The target was a VOC domain-containing protein from Actinomycetota, possibly a single domain of a longer chain. Its site combined two helical stretches with neighbouring loops and strands, offering both charged side chains and small nonpolar ones. The binder was a nanobody, numbered here sequentially along its chain. All structures and binding outcomes below were computed predictions, and none was measured in an experiment.

Target sequence: MLVGLGHVDLVCRDLERSLAFYASVLGPLGLQPPVLFEGERGEQIHYLRFPTAGSGSLGLRQAQEKQAFELYAPGLHHLAFRVESEADVEAAHAAAVDAGAEVLHAPRRWPEYHPTYFATFFLDPDGFRVEVASRGDARLV

Starting nanobody: QVQLVESGGALVQPGGSLRLSCAASGFTIKYKILRWYRQAPGKEREWVAGMIAFINSTSYEDSVKGRFTISRDDARNTVYLQMNSLKPEDTAVYYCNVLAYRDYWGQGTQVTVSS

A model of the two together, with the target as the first chain:
Amino acid sequence: MLVGLGHVDLVCRDLERSLAFYASVLGPLGLQPPVLFEGERGEQIHYLRFPTAGSGSLGLRQAQEKQAFELYAPGLHHLAFRVESEADVEAAHAAAVDAGAEVLHAPRRWPEYHPTYFATFFLDPDGFRVEVASRGDARLV
Amino acid sequence: QVQLVESGGALVQPGGSLRLSCAASGFTIKYKILRWYRQAPGKEREWVAGMIAFINSTSYEDSVKGRFTISRDDARNTVYLQMNSLKPEDTAVYYCNVLAYRDYWGQGTQVTVSS
């Protein structure tokens, strides 16, 4: 039985900067400290587990090439981190602002998805789009 | 407005001690990477000490290891550098740096170690 997404690994131009960013934004919401692994190319990988057991992790790896992230090239468009409440979405937004990130959308409702869908969008240090969203336990649209 | 303000720099004799402070305003330091750098006259700025505040992990440049201690007070939003057993080669302007999405820098505080 499928249980969920195990992890997503992001390739970062500056691993230390990205670690600081995600720790700043998601650490207050329970993102766990990194556990270190070695990748197949000898790179150091930081895995930050989500607070709920078995809910997965975020991986961060140092880029070995200088190519910039391209949002609408084939690949990944964005990641959404699910949080428990609208207050958590507000906290993530406040932390992103505190960190100096570019905010794409301040926290608001997105009723076209669900009546209680509440989300904020901002960029990470590589220009990668990040969403933090909550929704009630109501049925999906 | 984001601001870092260093203080505590002074003239001291060799073997003396100083505690530098870096007060942050306009953001919080609790989940950020905290660093101290220094720049001696005629030299490039060099890294001295760092802390990943999120996990309380500290690291030091070899020549200061065992003599300098980086720390923080989250309630006062302040980073510290305790400097013991100071030597003339520790003479420099000391800079606080905080890393998250961007680097933030203070204006520096002068430390002079001379007999």
């Amino acid at each position: 039985m499928l249980v969920g997404l195990g992890h997503v690994d992001l390739v970062c131009r500056d691993l230390e900067r990205s670690l600081a960013f995600y720790a700043s934004v998601l650490g207050p919401l329970g993102l766990q400290p990194p556990v270190l692994f070695e990748g197949e190319r000898g790179e150091q990988i930081h895995y930050l587990r989500f607070p709920t057991a078995g809910s997965g992790s975020l991986g961060l790896r140092q880029a070995q090439e200088k190519q910039a992230f391209e949002l609408y090239a084939p690949g990944l468009h964005h990641l959404a981190f699910r949080v428990e409440s609208e207050a958590d979405v507000e906290a993530a937004h406040a932390a992103a602002v505190d960190a100096g990130a570019e905010v794409l959308h301040a926290p608001r409702r997105w009723p076209e998805y669900h009546p209680t869908y509440f989300a904020t969008f901002f960029l990470d240090p590589d220009g990668f789009r990040v969403e933090v969203a909550s929704r009630g336990d109501a049925r999906l649209v | 407005q984001v601001q870092l303000v260093e203080s505590g720099g002074a003239l001291v004799q060799p073997g003396g001690s100083l505690r530098l402070s870096c007060a942050a305003s306009g953001f919080t330091i609790k989940y950020k990477i905290l660093r101290w750098y220094r720049q001696a006259p005629g030299k490039e700025r060099e890294w001295v000490a760092g802390m990943i505040a999120f996990i309380n992990s500290t690291s030091y440049e070899d020549s200061v290891k065992g003599r300098f201690t980086i720390s923080r007070d989250d309630a006062r939003n302040t980073v510290y550098l305790q400097m013991n057993s100071l030597k003339p080669e520790d003479t420099a302007v000391y800079y606080c740096n905080v890393l998250a999405y961007r680097d933030y820098w203070g204006q520096g505080t002068q430390v002079t170690v001379s007999s």

## Variant 1: Tyr31Arg

The binder's Tyr31, in CDR1, lay against target Ala23, Ser24, Gly27 and Pro28, with a backbone hydrogen bond to Ser24. The Tyr31Arg swap seemed to do essentially nothing to predicted binding and was not kept. Arginine made the same contacts, suggesting that this patch did not require an aromatic ring.

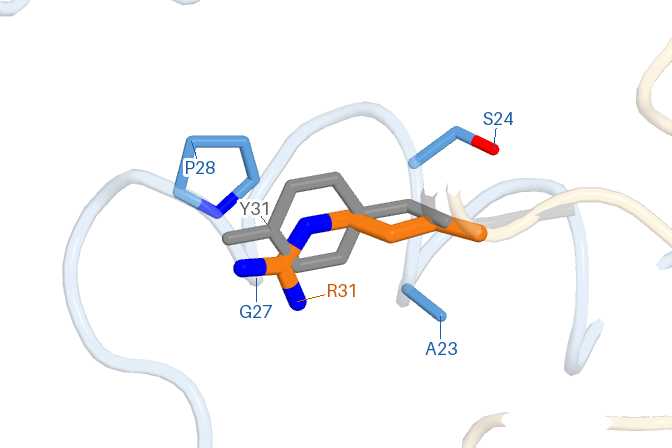
Tyr31Arg, with the old side chain in gray, the new one in orange, and target Ala23, Ser24, Gly27 and Pro28 in blue. These views use one predicted model apiece and draw its polar contacts as dashes; a bond that most other predictions lack is treated as absent in the text.

## Variant 2: Tyr101His

In CDR3, the binder's Tyr101 contacted target Phe21, Gly100, Ala101, Asp124 and Pro125, while its backbone hydrogen-bonded to Arg17 and Ala99. Tyr101His was expected to leave the nanobody less able to bind, so the starting design stayed. The variant could not be placed reliably. The smaller, more polar ring may have filled this site poorly.

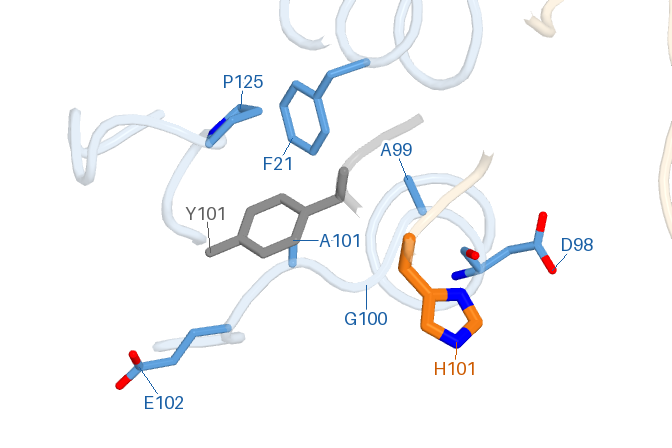
Tyr101His beside target Phe21, Asp98 through Glu102, and Pro125.

## Variant 3: Tyr104Arg

The binder's Tyr104, at the end of CDR3, only grazed target Asp98, Ala99 and Gly100. Against the running best, Tyr104Arg was predicted to make a far better binder, and it was carried forward. Arginine hydrogen-bonded to the backbone of target Asp98, and the binder's Arg102 gained a backbone hydrogen bond with target Ala99. A long, positive side chain probably suited the exposed carbonyls at this helix end.

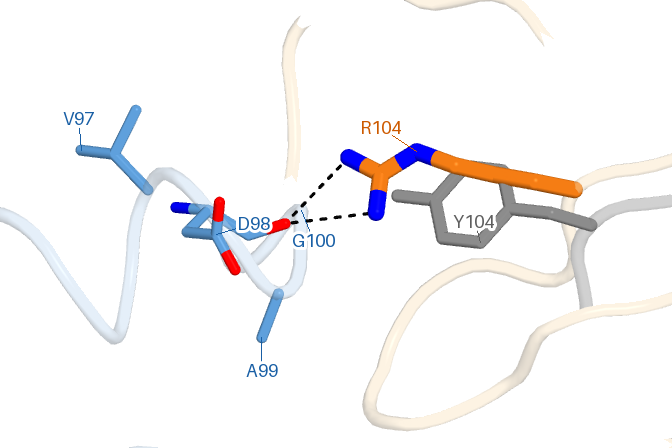
Tyr104Arg beside target Val97, Asp98, Ala99 and Gly100.

## Variant 4: Tyr31Leu and Ile33Asn

In CDR1, the binder's Tyr31 covered target Ala23, Ser24, Gly27 and Pro28, and its Ile33 rested on target Glu16 and Ala20. The predicted affinity conferred by Tyr31Leu with Ile33Asn exceeded that of the running best, and both were kept. Leucine retained only target Pro28 and asparagine made little contact, although the binder's Lys32 now lay against target Asp98. These contacts did not readily explain the gain, and neither swap could be credited alone.

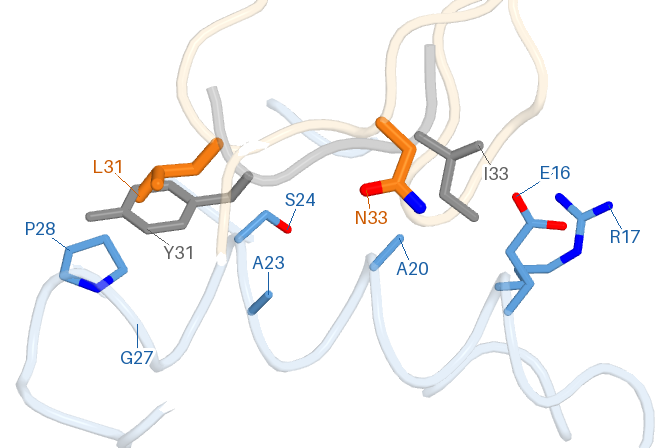
Tyr31Leu and Ile33Asn along target Glu16, Ala20, Ala23, Ser24, Gly27 and Pro28.

## Variant 5: Phe27Ala and Asp103Asn

The binder's Phe27, in CDR1, scarcely reached target Asp98, while its Asp103, in CDR3, formed a salt bridge with target Arg17. Together, Phe27Ala and Asp103Asn seemed to hurt predicted binding badly and were discarded. No dependable arrangement of the complex emerged. Removing the charge that paired with Arg17 was one plausible cause, and removing a bulky ring from CDR1 was another.

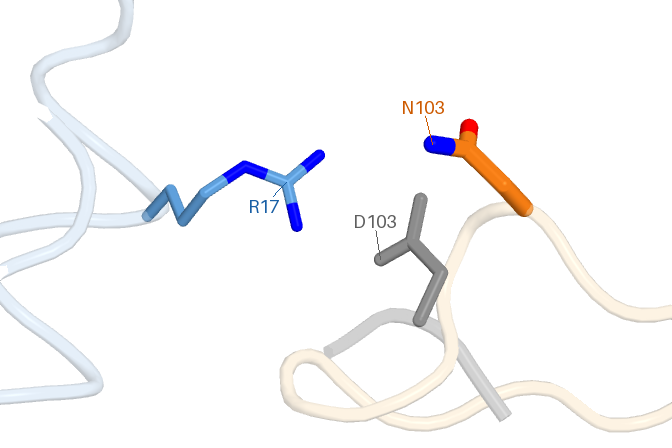
Asp103Asn beside target Arg17, with the variant overlaid on the earlier design's pose.

## Variant 6: Leu99Val

The binder's Leu99, in CDR3, leaned on target Glu16 and Arg17. Leu99Val was expected to leave the nanobody better able to bind, and this variant became the running best. Valine touched only Arg17, but target Glu16 gained a contact from the binder's Ile52 and accepted a hydrogen bond to its backbone from the binder's Asn33. The shorter side chain may have let its neighbours settle against the helix.

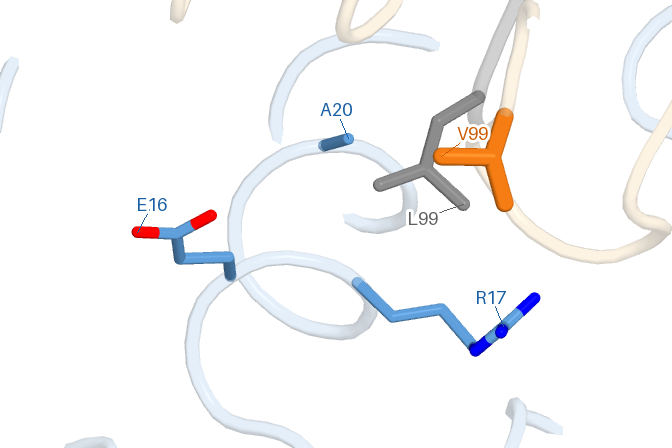
Leu99Val beside target Glu16, Arg17 and Ala20.

## Variant 7: Ala100Ser

The binder's Ala100, in CDR3, sat against target Ala20. Compared with the running best, Ala100Ser was predicted to give a far poorer binder and was dropped. Serine kept that contact, while the binder's Lys32 stopped packing against target Asp98. So modest a change hardly explained the loss, though burying a hydroxyl against a nonpolar surface may have been costly.

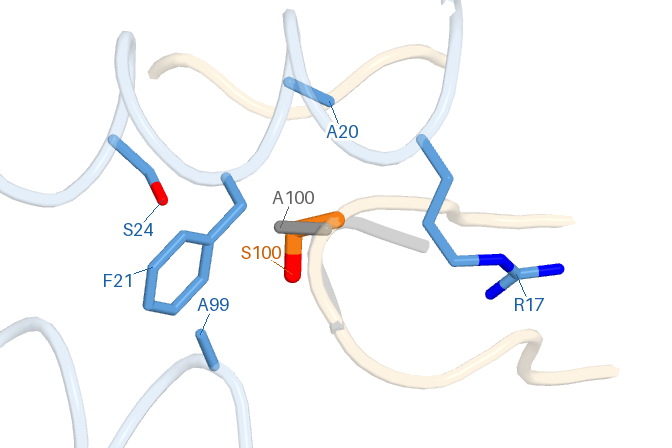
Ala100Ser among target Arg17, Ala20, Phe21, Ser24 and Ala99.

## Variant 8: Phe27Asp and Tyr101Ile

The binder's Phe27 brushed target Asp98, whereas its Tyr101 nestled among target Phe21, Ala99, Gly100, Ala101, Asp124 and Pro125. The computed affinity with Phe27Asp and Tyr101Ile trailed far behind that of the running best, and neither was kept. The binder's placement was uncertain. Isoleucine may have been a poor substitute for a broad ring, or aspartate may have disturbed CDR1, but the pair left these effects unresolved.

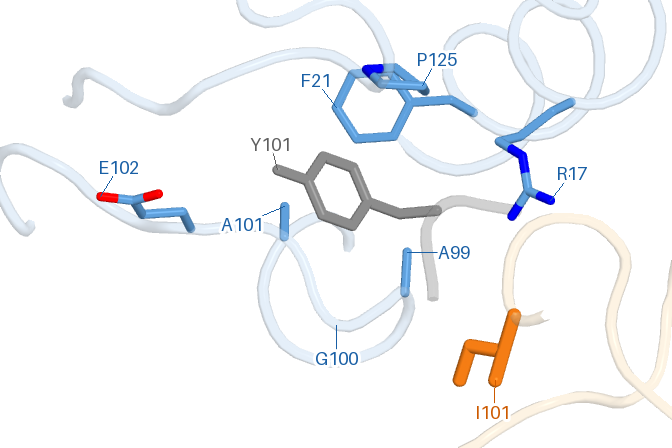
Tyr101Ile overlaid on the earlier design's pose, near target Arg17, Phe21, Ala99 through Glu102, and Pro125.

## Variant 9: Ile52Pro

In CDR2, the binder's Ile52 contacted target Glu16. Ile52Pro seemed to hurt modelled binding and was set aside. Proline hardly reached Glu16, and the binder's Phe54 lost contact with target Gln32, Pro33 and Leu48. Proline's constrained backbone probably reshaped the loop, spreading the effect beyond its own position.

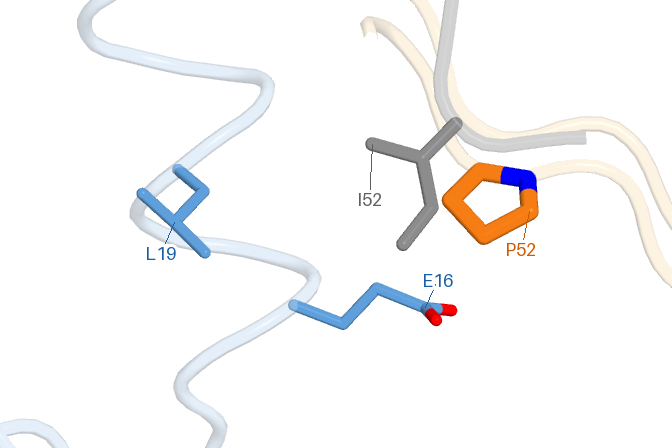
Ile52Pro beside target Glu16 and Leu19.

## Variant 10: Phe54Met and Asp103Tyr

The binder's Phe54, in CDR2, spanned target Ala23, Gly27, Gln32, Pro33, Pro34 and Leu48, and its Asp103 paired with target Arg17. Phe54Met with Asp103Tyr was expected to leave the nanobody much less able to bind, so the running best stood. The binder sat differently, with methionine on roughly the same patch and tyrosine finding no stable partner. The lost salt bridge, the lost phenyl ring or both could have been responsible.

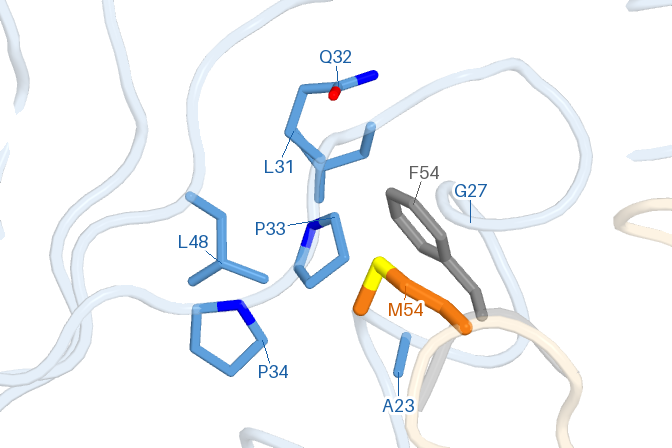
Phe54Met near target Ala23, Gly27, Leu31, Pro33 and Leu48, with the old binder overlaid on the new pose.

## Variant 11: Asn33Val and Arg104Tyr

The binder's Asn33 touched target Ala20 and hydrogen-bonded to the target backbone at Glu16, as the binder's Arg104 did at target Asp98. Against the running best, Asn33Val with Arg104Tyr was predicted to yield a poorer binder and was not adopted. Both hydrogen bonds disappeared, leaving valine against Glu16 and tyrosine skimming the surface. Undoing the earlier arginine swap probably contributed, while valine's own effect remained unknown.

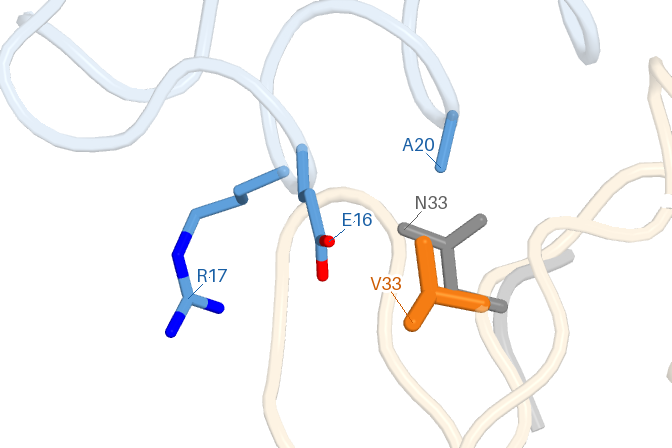
Asn33Val beside target Glu16, Arg17 and Ala20.

## Variant 12: Phe27His

The binder's Phe27 had only glancing contact with target Asp98. The predicted affinity conferred by Phe27His fell far below that of the running best, and the swap was rejected. As with both earlier variants that replaced this residue, the complex could not be modelled with confidence. Target contacts offered no explanation, but the phenyl ring may have supported CDR1 from within the nanobody.

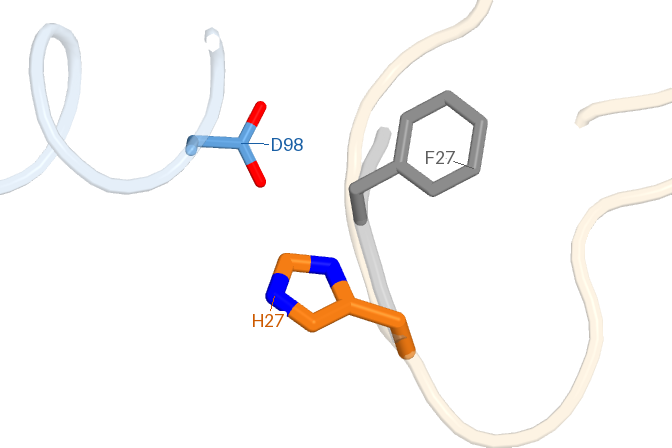
Phe27His near target Asp98, with the variant overlaid on the earlier design's pose.

## Variant 13: Phe54Val

The binder's Phe54 reached from target Ala23 and Gly27 across to Gln32, Pro33, Pro34 and Leu48. Phe54Val seemed to hurt predicted binding severely and was not kept. Valine held only the helix residues Ala23 and Gly27, and was apparently too short to bridge to the target's loop and strand.

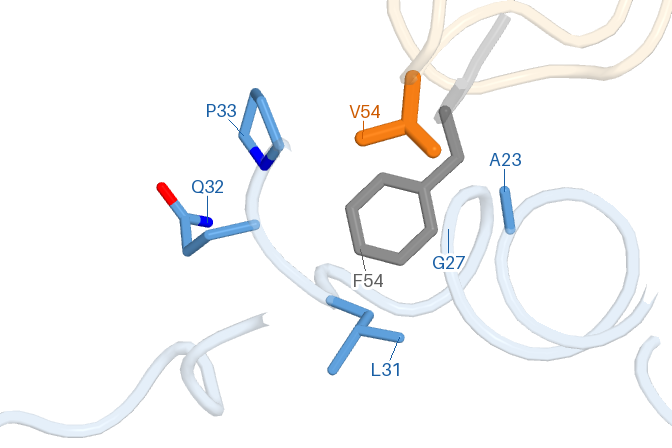
Phe54Val near target Ala23, Gly27, Leu31, Gln32 and Pro33, with the old binder overlaid on the new pose.

## Variant 14: Lys30Asn

The binder's Lys30, in CDR1, made marginal contact with target Ser24. Lys30Asn was expected to leave the nanobody about as able to bind as before, and lysine stayed. Asparagine was equally peripheral, suggesting that little depended on a positive charge here.

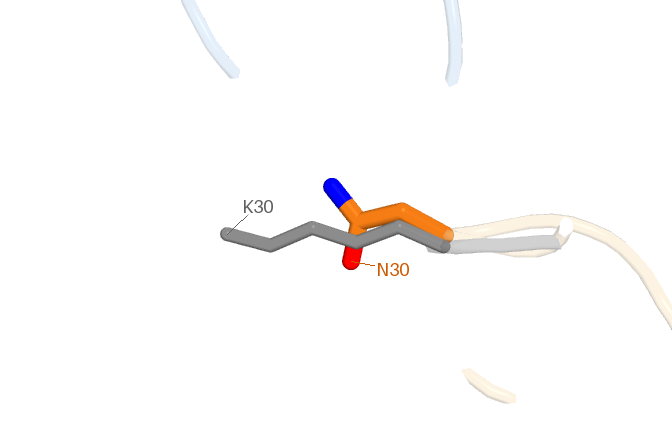
Lys30Asn, with no target residue near enough to be drawn.

## Variant 15: Tyr101Phe

The binder's Tyr101 lay among target Phe21, Ala99, Gly100, Ala101, Asp124 and Pro125, with its backbone hydrogen-bonded to Arg17. Against the running best, Tyr101Phe was predicted to make a far poorer binder and was discarded. Phenylalanine preserved all those contacts, although the binder's Lys32 lost its packing against target Asp98. The hydroxyl therefore appeared to matter, for a reason the contacts did not reveal.

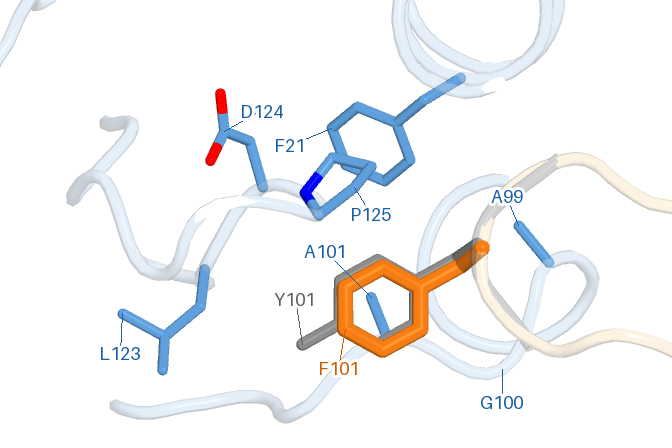
Tyr101Phe among target Phe21, Ala99 through Ala101, and Leu123 through Pro125.

## Variant 16: Phe54Ile

The binder's Phe54 covered target Ala23, Gly27, Gln32, Pro33, Pro34 and Leu48. The modelled affinity conferred by Phe54Ile trailed that of the running best, so phenylalanine remained. Isoleucine kept target Ala23 and both prolines but lost the rest. Nonpolar character alone seemed insufficient without the ring's breadth.

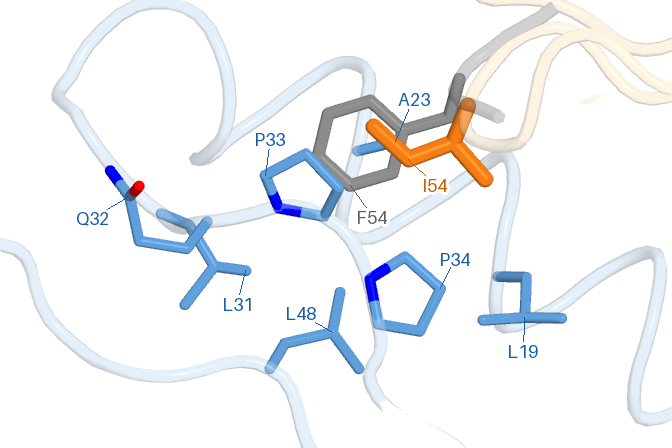
Phe54Ile among target Leu19, Ala23, Leu31 through Pro34, and Leu48.

## The resulting design

The best design overall was variant 6, carrying Tyr31Leu, Ile33Asn, Leu99Val and Tyr104Arg. It was predicted to bind far better than the start, and its interface was modelled with confidence.

Final nanobody: QVQLVESGGALVQPGGSLRLSCAASGFTIKLKNLRWYRQAPGKEREWVAGMIAFINSTSYEDSVKGRFTISRDDARNTVYLQMNSLKPEDTAVYYCNVVAYRDRWGQGTQVTVSS

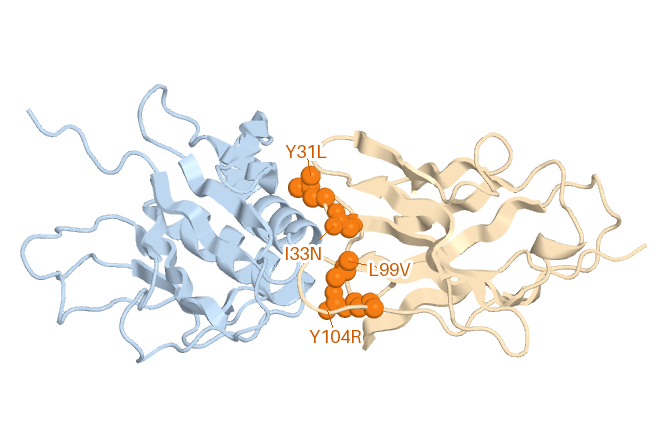
The final complex, with the target in pale blue, the binder in pale orange, and side chains that differ from the start as orange spheres.

The predictions favored two aromatic anchors on the binder: Phe54, bridging the target's Ala23, Pro33 and Leu48, and Tyr101, hydroxyl included, beside target Phe21 and Pro125. Against the target helix bearing Arg17 and Ala20, they favored small nonpolar side chains, the binder's Val99 and Ala100. The binder's Leu31 and Asn33 were favored as a pair.

Polar contacts completed the modelled interface. The binder's Arg104 brought the largest gain, reaching the backbone of target Asp98. The binder's Lys32, Arg35 and Asp103 formed salt bridges with target Asp98, Glu16 and Arg17 respectively, though no variant isolated their contributions.

On the binder, the predictions disfavored smaller aliphatic residues at position 54, histidine or phenylalanine at 101, serine at 100 and proline at 52. They also argued against replacing Phe27, even though it hardly met the target.